# Nanobody substitutions against a bacterial carrier domain

The target is a carrier domain-containing protein from bacteria.

Target sequence: MSADPTLVAGGNLGEVVRQIVADVLMVPVARVQPTTELVMELGAESIDFLDVVFRLEQALGKKIPLSRWGDFVKERLAGQDLASGITTDIVREFAEHEAAVP

Starting nanobody, numbered sequentially rather than by an antibody scheme: QVQLVESGGGLVQTGGSLRLSCAASGRTFHLYAMGWFRQAPGKEREFVSSISTSGGSTFYANSVKGRFTISRDNAKNTVYLQMNSLKAEDTAVYYCAARFFPFLSLDSPSAYDYWGQGTQVTVSS

Here is the predicted structure of the unmutated complex.
Amino acid sequence: MSADPTLVAGGNLGEVVRQIVADVLMVPVARVQPTTELVMELGAESIDFLDVVFRLEQALGKKIPLSRWGDFVKERLAGQDLASGITTDIVREFAEHEAAVP
Amino acid sequence: QVQLVESGGGLVQTGGSLRLSCAASGRTFHLYAMGWFRQAPGKEREFVSSISTSGGSTFYANSVKGRFTISRDNAKNTVYLQMNSLKAEDTAVYYCAARFFPFLSLDSPSAYDYWGQGTQVTVSS
Repeated sequence: MSADPTLVAGGNLGEVVRQIVADVLMVPVARVQPTTELVMELGAESIDFLDVVFRLEQALGKKIPLSRWGDFVKERLAGQDLASGITTDIVREFAEHEAAVP
Repeated sequence: QVQLVESGGGLVQTGGSLRLSCAASGRTFHLYAMGWFRQAPGKEREFVSSISTSGGSTFYANSVKGRFTISRDNAKNTVYLQMNSLKAEDTAVYYCAARFFPFLSLDSPSAYDYWGQGTQVTVSS
């Protein structure tokens, strides 16, 4: 699952993201559902998202600048509180975006 | 959206002191690191100070070290900047800013996600 972005597109990437989030936050994967609010429901802190991005780098086999994660979230949550709006689906959407670009 | 409102600016003589306050809206203040920036006419906005979410780590621009102190009260949703030994070159509009994501460049305005409208500090000789 490491170096081929076409292998992650559409197939298991949502499940990869759920497992990464569960591992980083030390919760059962069953608690990580598409609309789960990672900060407000699972207690994620801003540093945990650095670990999530690092693990996405490993899964996708590429470097991911942290600024791209921040910019993606800001765009997706424009007009909303960043801390309270980050869901599993936003992480999955970011992972799919990153898998589709060089 | 997180809203930030600065207060406490004013006119002060060289050597004097001011305390700036920044009030944040909402229930997520404790999840944000906070910073103070300033901008004098004709100059770029520059970093003054920042403080971690818990208040356990503070950072200062070299030009203000030993004179300015940043602090926060998460129960009151407020961050403060105590400014002592003020100099004419401290004259500027001071801005409060909030960031969620840690970045390597704590002193870059682009690292901050929300900004207040600013409060004027004028230091007269």

All structures and binding effects here are model predictions, not experimental results.

## Trial 1: Y32->R

The binder's Y32, in CDR1, hydrogen-bonds to target D81 and to the backbone of L82 and A83, and rests against A83. Is the Y32->R variant a stronger or weaker binder than the starting design, which serves as the baseline?

Much weaker, the model predicts. It cannot place the variant on the target with confidence. Arginine might seem a good partner for the acidic D81, but its flexible chain probably cannot reproduce tyrosine's fit against the neighboring backbone. Y32 stays.

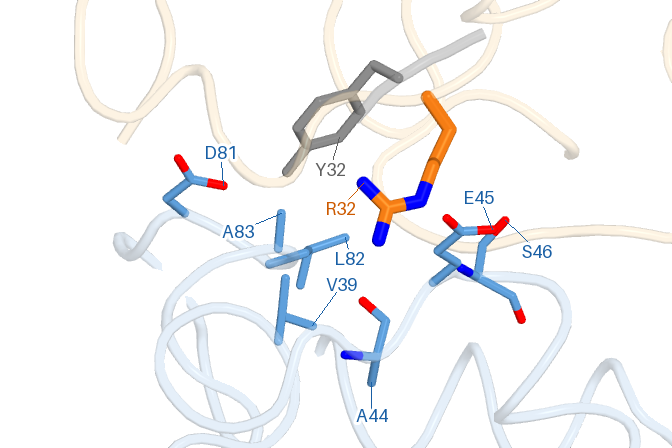
Y32->R, laid onto the earlier design's pose, with the old side chain in gray, the new one in orange and target residues, including D81, L82 and A83, in blue. Dashes in these pictures mark polar contacts in a single prediction; the text follows the consensus of the predictions, so the two can differ.

## Trial 2: F101->M

In CDR3, the binder's F101 lies against target W69, G70, V73 and I86. What happens to binding when the binder carries F101->M?

Predicted binding deteriorates sharply, and no reliable arrangement of the complex emerges. Methionine is also hydrophobic, so this largely nonpolar patch may need the flat, rigid shape of a ring. The baseline is unchanged.

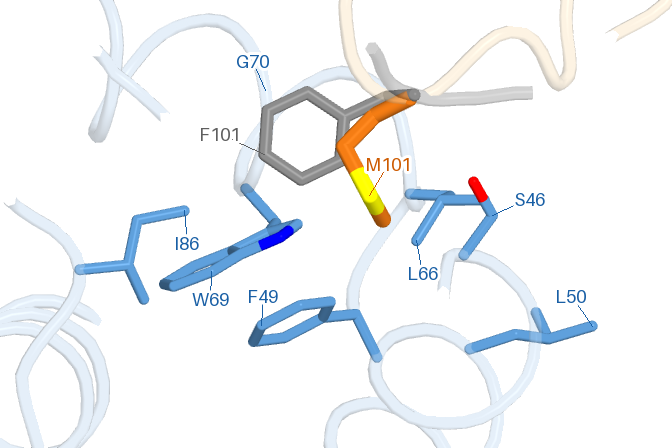
F101->M among target residues including F49, W69, G70 and I86.

## Trial 3: Y32->N

Y32->N puts a small amide in place of the binder tyrosine that bonds with target D81, L82 and A83. Does it weaken binding?

Yes, it is predicted to, and the binder's position becomes uncertain. Asparagine can form hydrogen bonds, but it is probably too short to reach the same partners. The substitution is dropped.

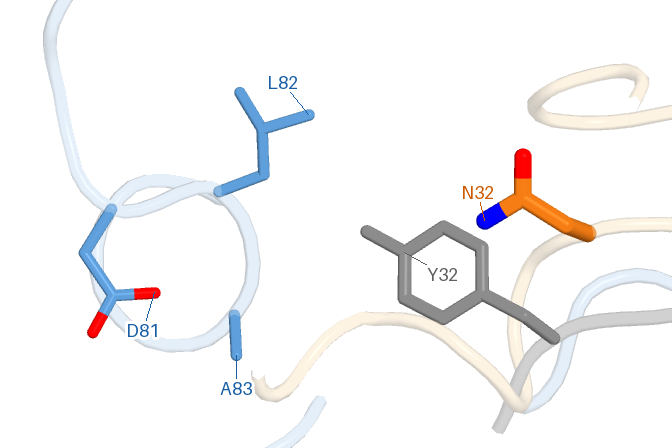
Y32->N beside target D81, L82 and A83.

## Trial 4: S110->D

The binder's S110, in CDR3, only grazes target K74. Is the S110->D variant a stronger or weaker binder than the baseline?

Neither: it is predicted to be about on par. The aspartate stays at the fringe of K74 with no salt bridge, and binder F100 loses its contact with target I86. Opposite charges probably offer little when they hardly meet. S110 is retained.

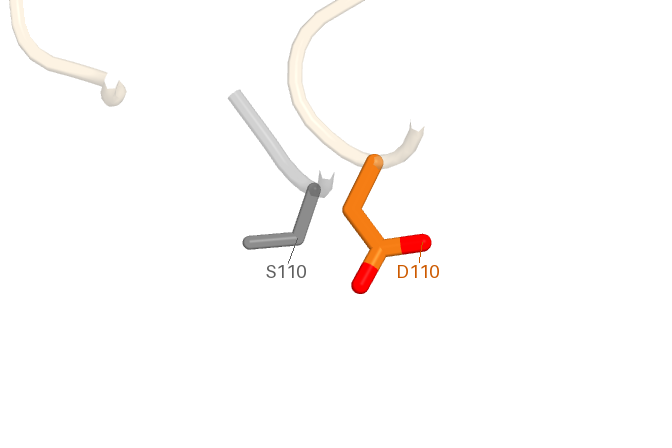
S110->D, with no target residue near enough to be drawn.

## Trial 5: L31->A

In CDR1, the binder's L31 sits against target A83. What happens to binding with L31->A?

Predicted binding improves greatly. The alanine only brushes target V39 and A83, but contacts appear elsewhere: binder R27 forms a salt bridge with target E37, binder H30 meets target M40, and binder F100 meets target V39. The bulky leucine may have kept the surrounding residues from settling onto the target. This variant becomes the baseline.

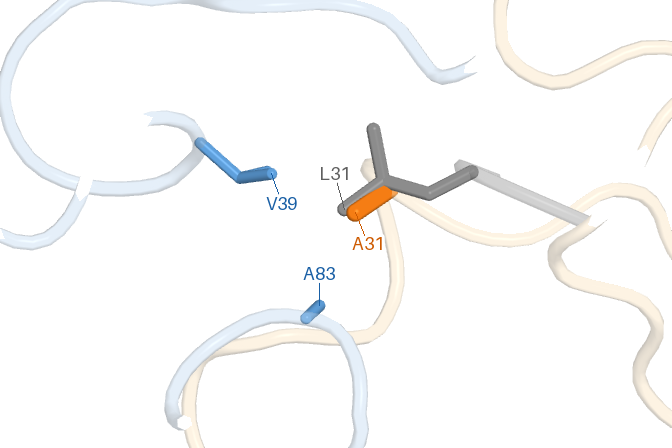
L31->A near target V39 and A83.

## Trial 6: Y32->F

Binder Y32 still rests on target A83 and hydrogen-bonds to D81 and the L82 and A83 backbone. Does Y32->F, which removes only the hydroxyl, weaken binding?

Yes, and by a wide margin in the prediction. The model finds no trustworthy binding position. Since the ring is preserved, the hydroxyl's hydrogen bonding appears central to anchoring CDR1. The baseline keeps its tyrosine.

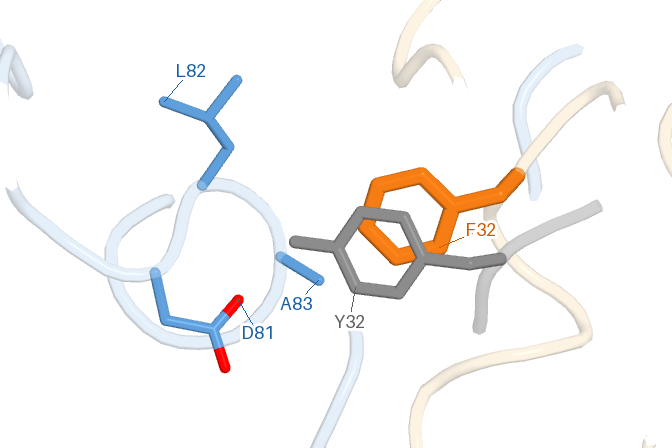
Y32->F with target D81, L82 and A83.

## Trial 7: H30->R

The binder's H30, in CDR1, leans on target M40. Is the H30->R variant a stronger or weaker binder than the baseline?

Stronger, according to the model. The arginine makes only glancing contact with M40, so the contacts do not explain the gain. A positive charge may suit this acidic target in a general way. R30 is carried forward along with A31.

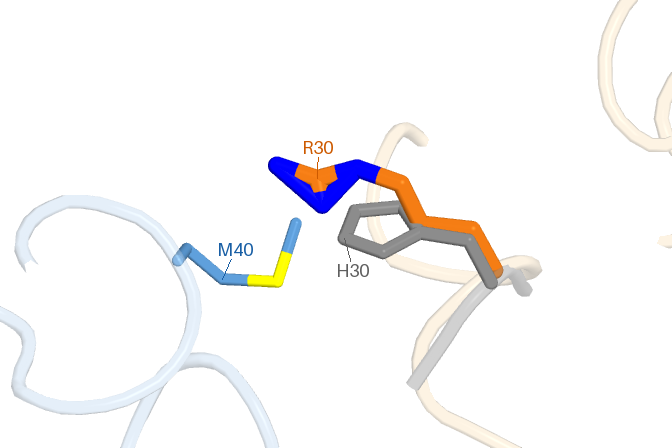
H30->R next to target M40.

## Trial 8: P102->T

In CDR3, the binder's P102 presses against target S46. What happens to binding when the binder carries P102->T?

Binding is predicted to improve. The threonine hydrogen-bonds to S46 through both its backbone and its side chain. Binder F100 also gains packing against S46, and binder F101 against target L82. Proline has neither a backbone NH nor a hydroxyl, so threonine probably suits this serine by turning a simple touch into a polar attachment. T102 joins the baseline.

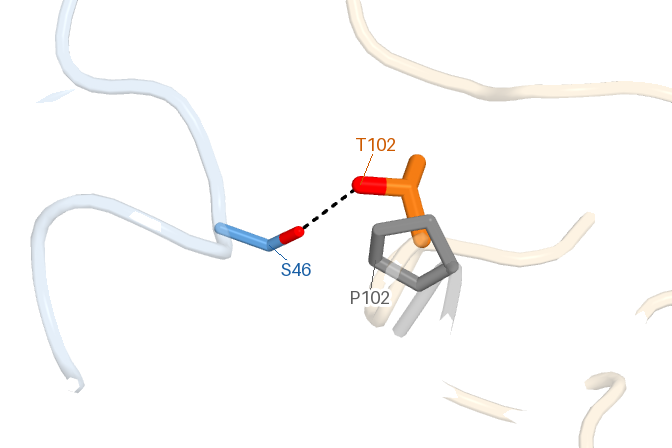
P102->T beside target S46.

## Trial 9: R27->F

The binder's R27, in CDR1, forms a salt bridge with target E37. Does R27->F weaken binding?

Yes, modelled binding falls steeply. The salt bridge is gone, and the ring lies against target D81 instead. Binder V2 loses its packing on D81, while binder T28 loses its packing on D81 and A83 but gains a backbone hydrogen bond to D81. In CDR3, F101 picks up target W69 and F103 picks up target L66. These additions apparently cannot repay the lost charge pair and the disturbed packing around CDR1. R27 stays.

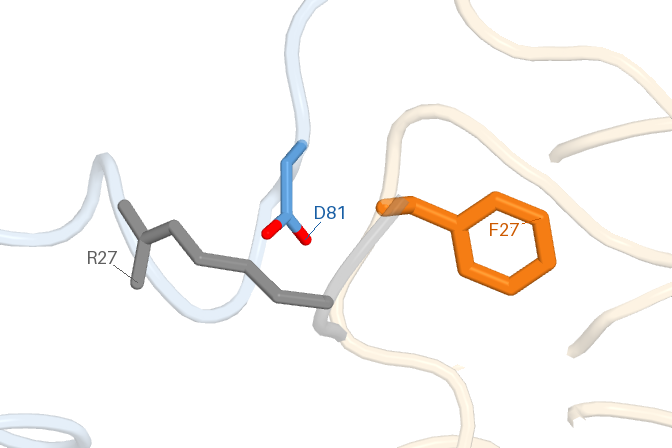
R27->F near target D81, with the old binder laid onto the new pose.

## Trial 10: F101->I

Binder F101 now contacts target G70, V73, K74 and L82. Is the F101->I variant a stronger or weaker binder than the baseline?

Far weaker, by prediction. Isoleucine gives up that patch and merely skims target S46. Binder F100 loses its packing and backbone hydrogen bond there, and binder T102 loses its side-chain bond to the same serine. A shorter, branched side chain probably cannot fill the ring's place, which unsettles its neighbors. The substitution is discarded.

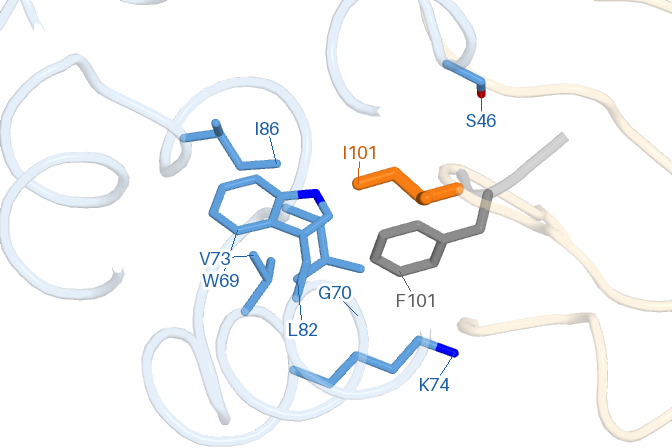
F101->I among target residues including S46, G70, V73, K74 and L82.

## Trial 11: T28->K

The binder's T28, in CDR1, nestles against target M40, D81 and A83 and hydrogen-bonds to D81. What happens to binding with T28->K?

It is predicted to deteriorate severely, leaving no dependable model of the complex. Lysine could in principle pair with D81, but it is probably too long for a niche that suits a compact, hydroxyl-bearing residue. T28 remains.

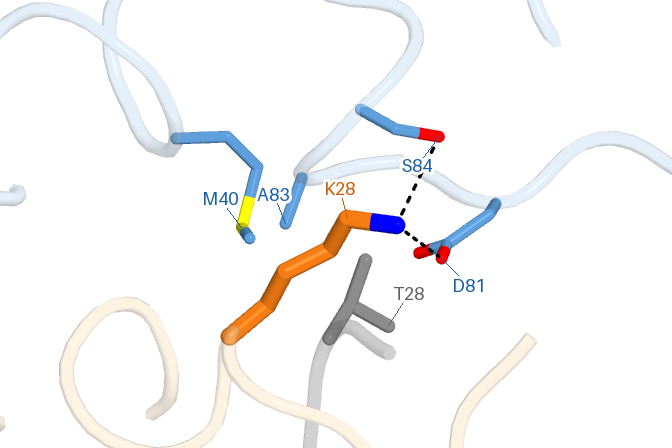
T28->K with target M40, D81, A83 and S84.

## Trial 12: F103->W

In CDR3, the binder's F103 touches target S46 and L50. Does F103->W weaken binding?

No, predicted binding looks essentially unaffected. Tryptophan keeps those contacts and extends to target L66 and W69. The site seems to have room for a larger ring, though the contacts do not show why the wider reach earns nothing. The baseline keeps F103.

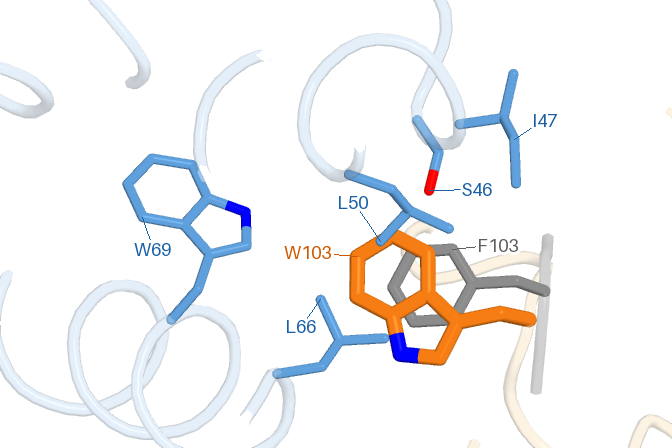
F103->W near target S46, I47, L50, L66 and W69.

## Trial 13: S110->G

S110->G removes the binder side chain that lies just within reach of target K74. Is this variant a stronger or weaker binder than the baseline?

Neither, as the model puts them roughly level. Glycine is likewise marginal to K74. Together with the aspartate result, this suggests that position 110 contributes little to the interface. The serine stays.

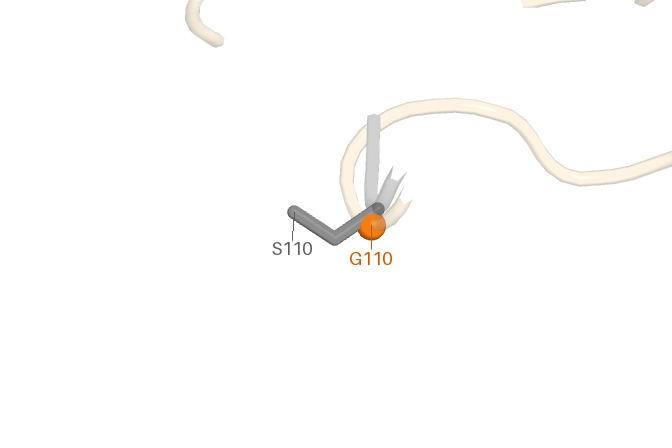
S110->G, with no target residue close enough to appear.

## Trial 14: F101->L

F101->L replaces the binder ring that covers target G70, V73, K74 and L82 with an aliphatic side chain. What happens to binding?

Computed binding deteriorates badly. Leucine sits against target S46 and F49 instead. Binder F100 and T102 lose their backbone hydrogen bonds to S46, and F100 its packing there, although binder F103 gains target L66. With methionine and isoleucine also faring poorly, the position probably needs aromatic shape as well as hydrophobicity. F101 is kept.

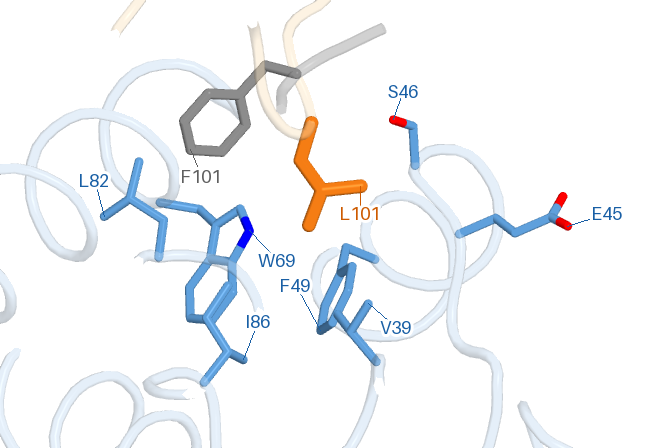
F101->L among target residues including S46, F49, W69 and L82.

## Trial 15: Y32->G

Y32->G strips away the binder side chain that engages target D81, L82 and A83. Does it weaken binding?

Yes, the predicted loss is large, and the model settles on no convincing complex. Glycine offers neither ring nor hydroxyl and may also loosen CDR1. The baseline stands.

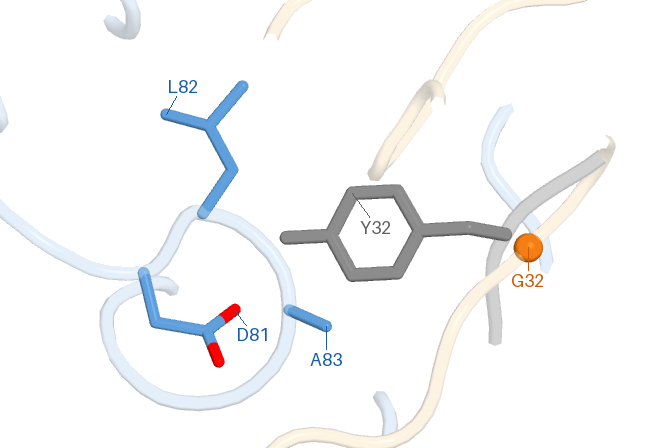
Y32->G, laid onto the earlier design's pose, with target D81, L82 and A83.

## Trial 16: R27->S

Binder R27 pairs with the negative charge of target E37. Is the R27->S variant a stronger or weaker binder than the baseline?

Much weaker in the model. Serine makes only faint contact with target M40, and binder R30 loses the hydrogen bond it makes to the M40 backbone in the baseline. A small polar residue and a large aromatic one both do poorly here, which points to the lost salt bridge as the likely shared cause. R27 is retained.

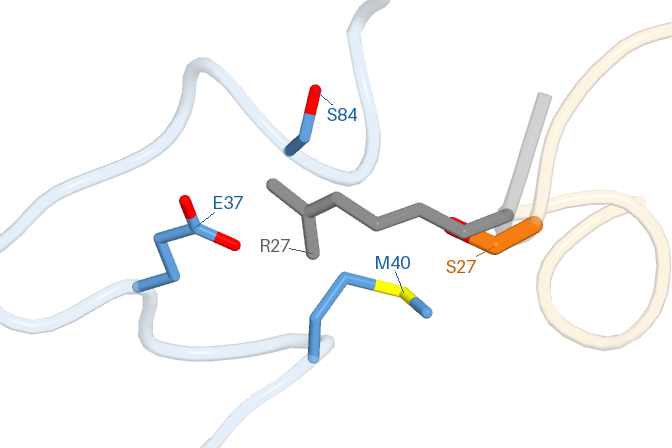
R27->S near target E37, M40 and S84.

## The final design

The best design carries L31->A + H30->R + P102->T. It is predicted to bind far better than the starting nanobody, and its interface is modelled with confidence.

Final sequence: QVQLVESGGGLVQTGGSLRLSCAASGRTFRAYAMGWFRQAPGKEREFVSSISTSGGSTFYANSVKGRFTISRDNAKNTVYLQMNSLKAEDTAVYYCAARFFTFLSLDSPSAYDYWGQGTQVTVSS

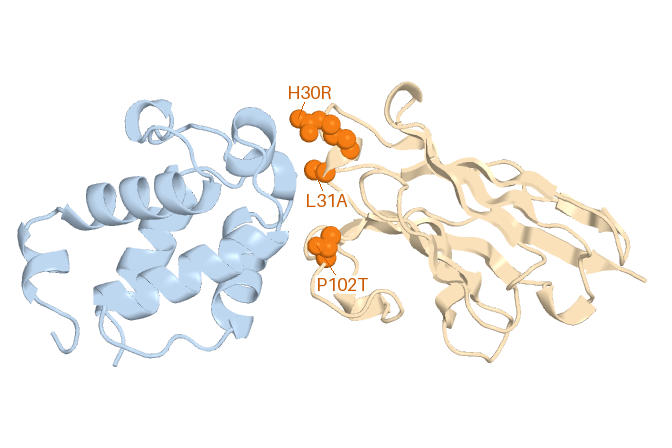
The whole final complex, with the target in pale blue, the binder in pale orange and the side chains changed by L31->A + H30->R + P102->T as orange spheres.

## What this target wants from a binder

In CDR1, the predictions favor tyrosine at 32 to hydrogen-bond with the target's D81 to A83 stretch, a compact threonine at 28 beside D81, and arginine at 27 to pair with target E37. They prefer a small alanine to leucine at 31, and arginine to histidine at 30, the latter for less clear reasons.

In CDR3, they favor phenylalanine at 101 against target G70, V73, K74 and L82, and threonine at 102 to hydrogen-bond with target S46. Binder F100 packs broadly and binder Y114 bonds to the backbone of target Q80 and L82, though neither is tested by substitution. Position 103 accepts phenylalanine or tryptophan, and 110 accepts serine, aspartate or glycine.

The predictions argue against replacing binder Y32, even with phenylalanine, and against a nonaromatic side chain at 101, a long lysine at 28, leucine's bulk at 31 or giving up the salt bridge at 27.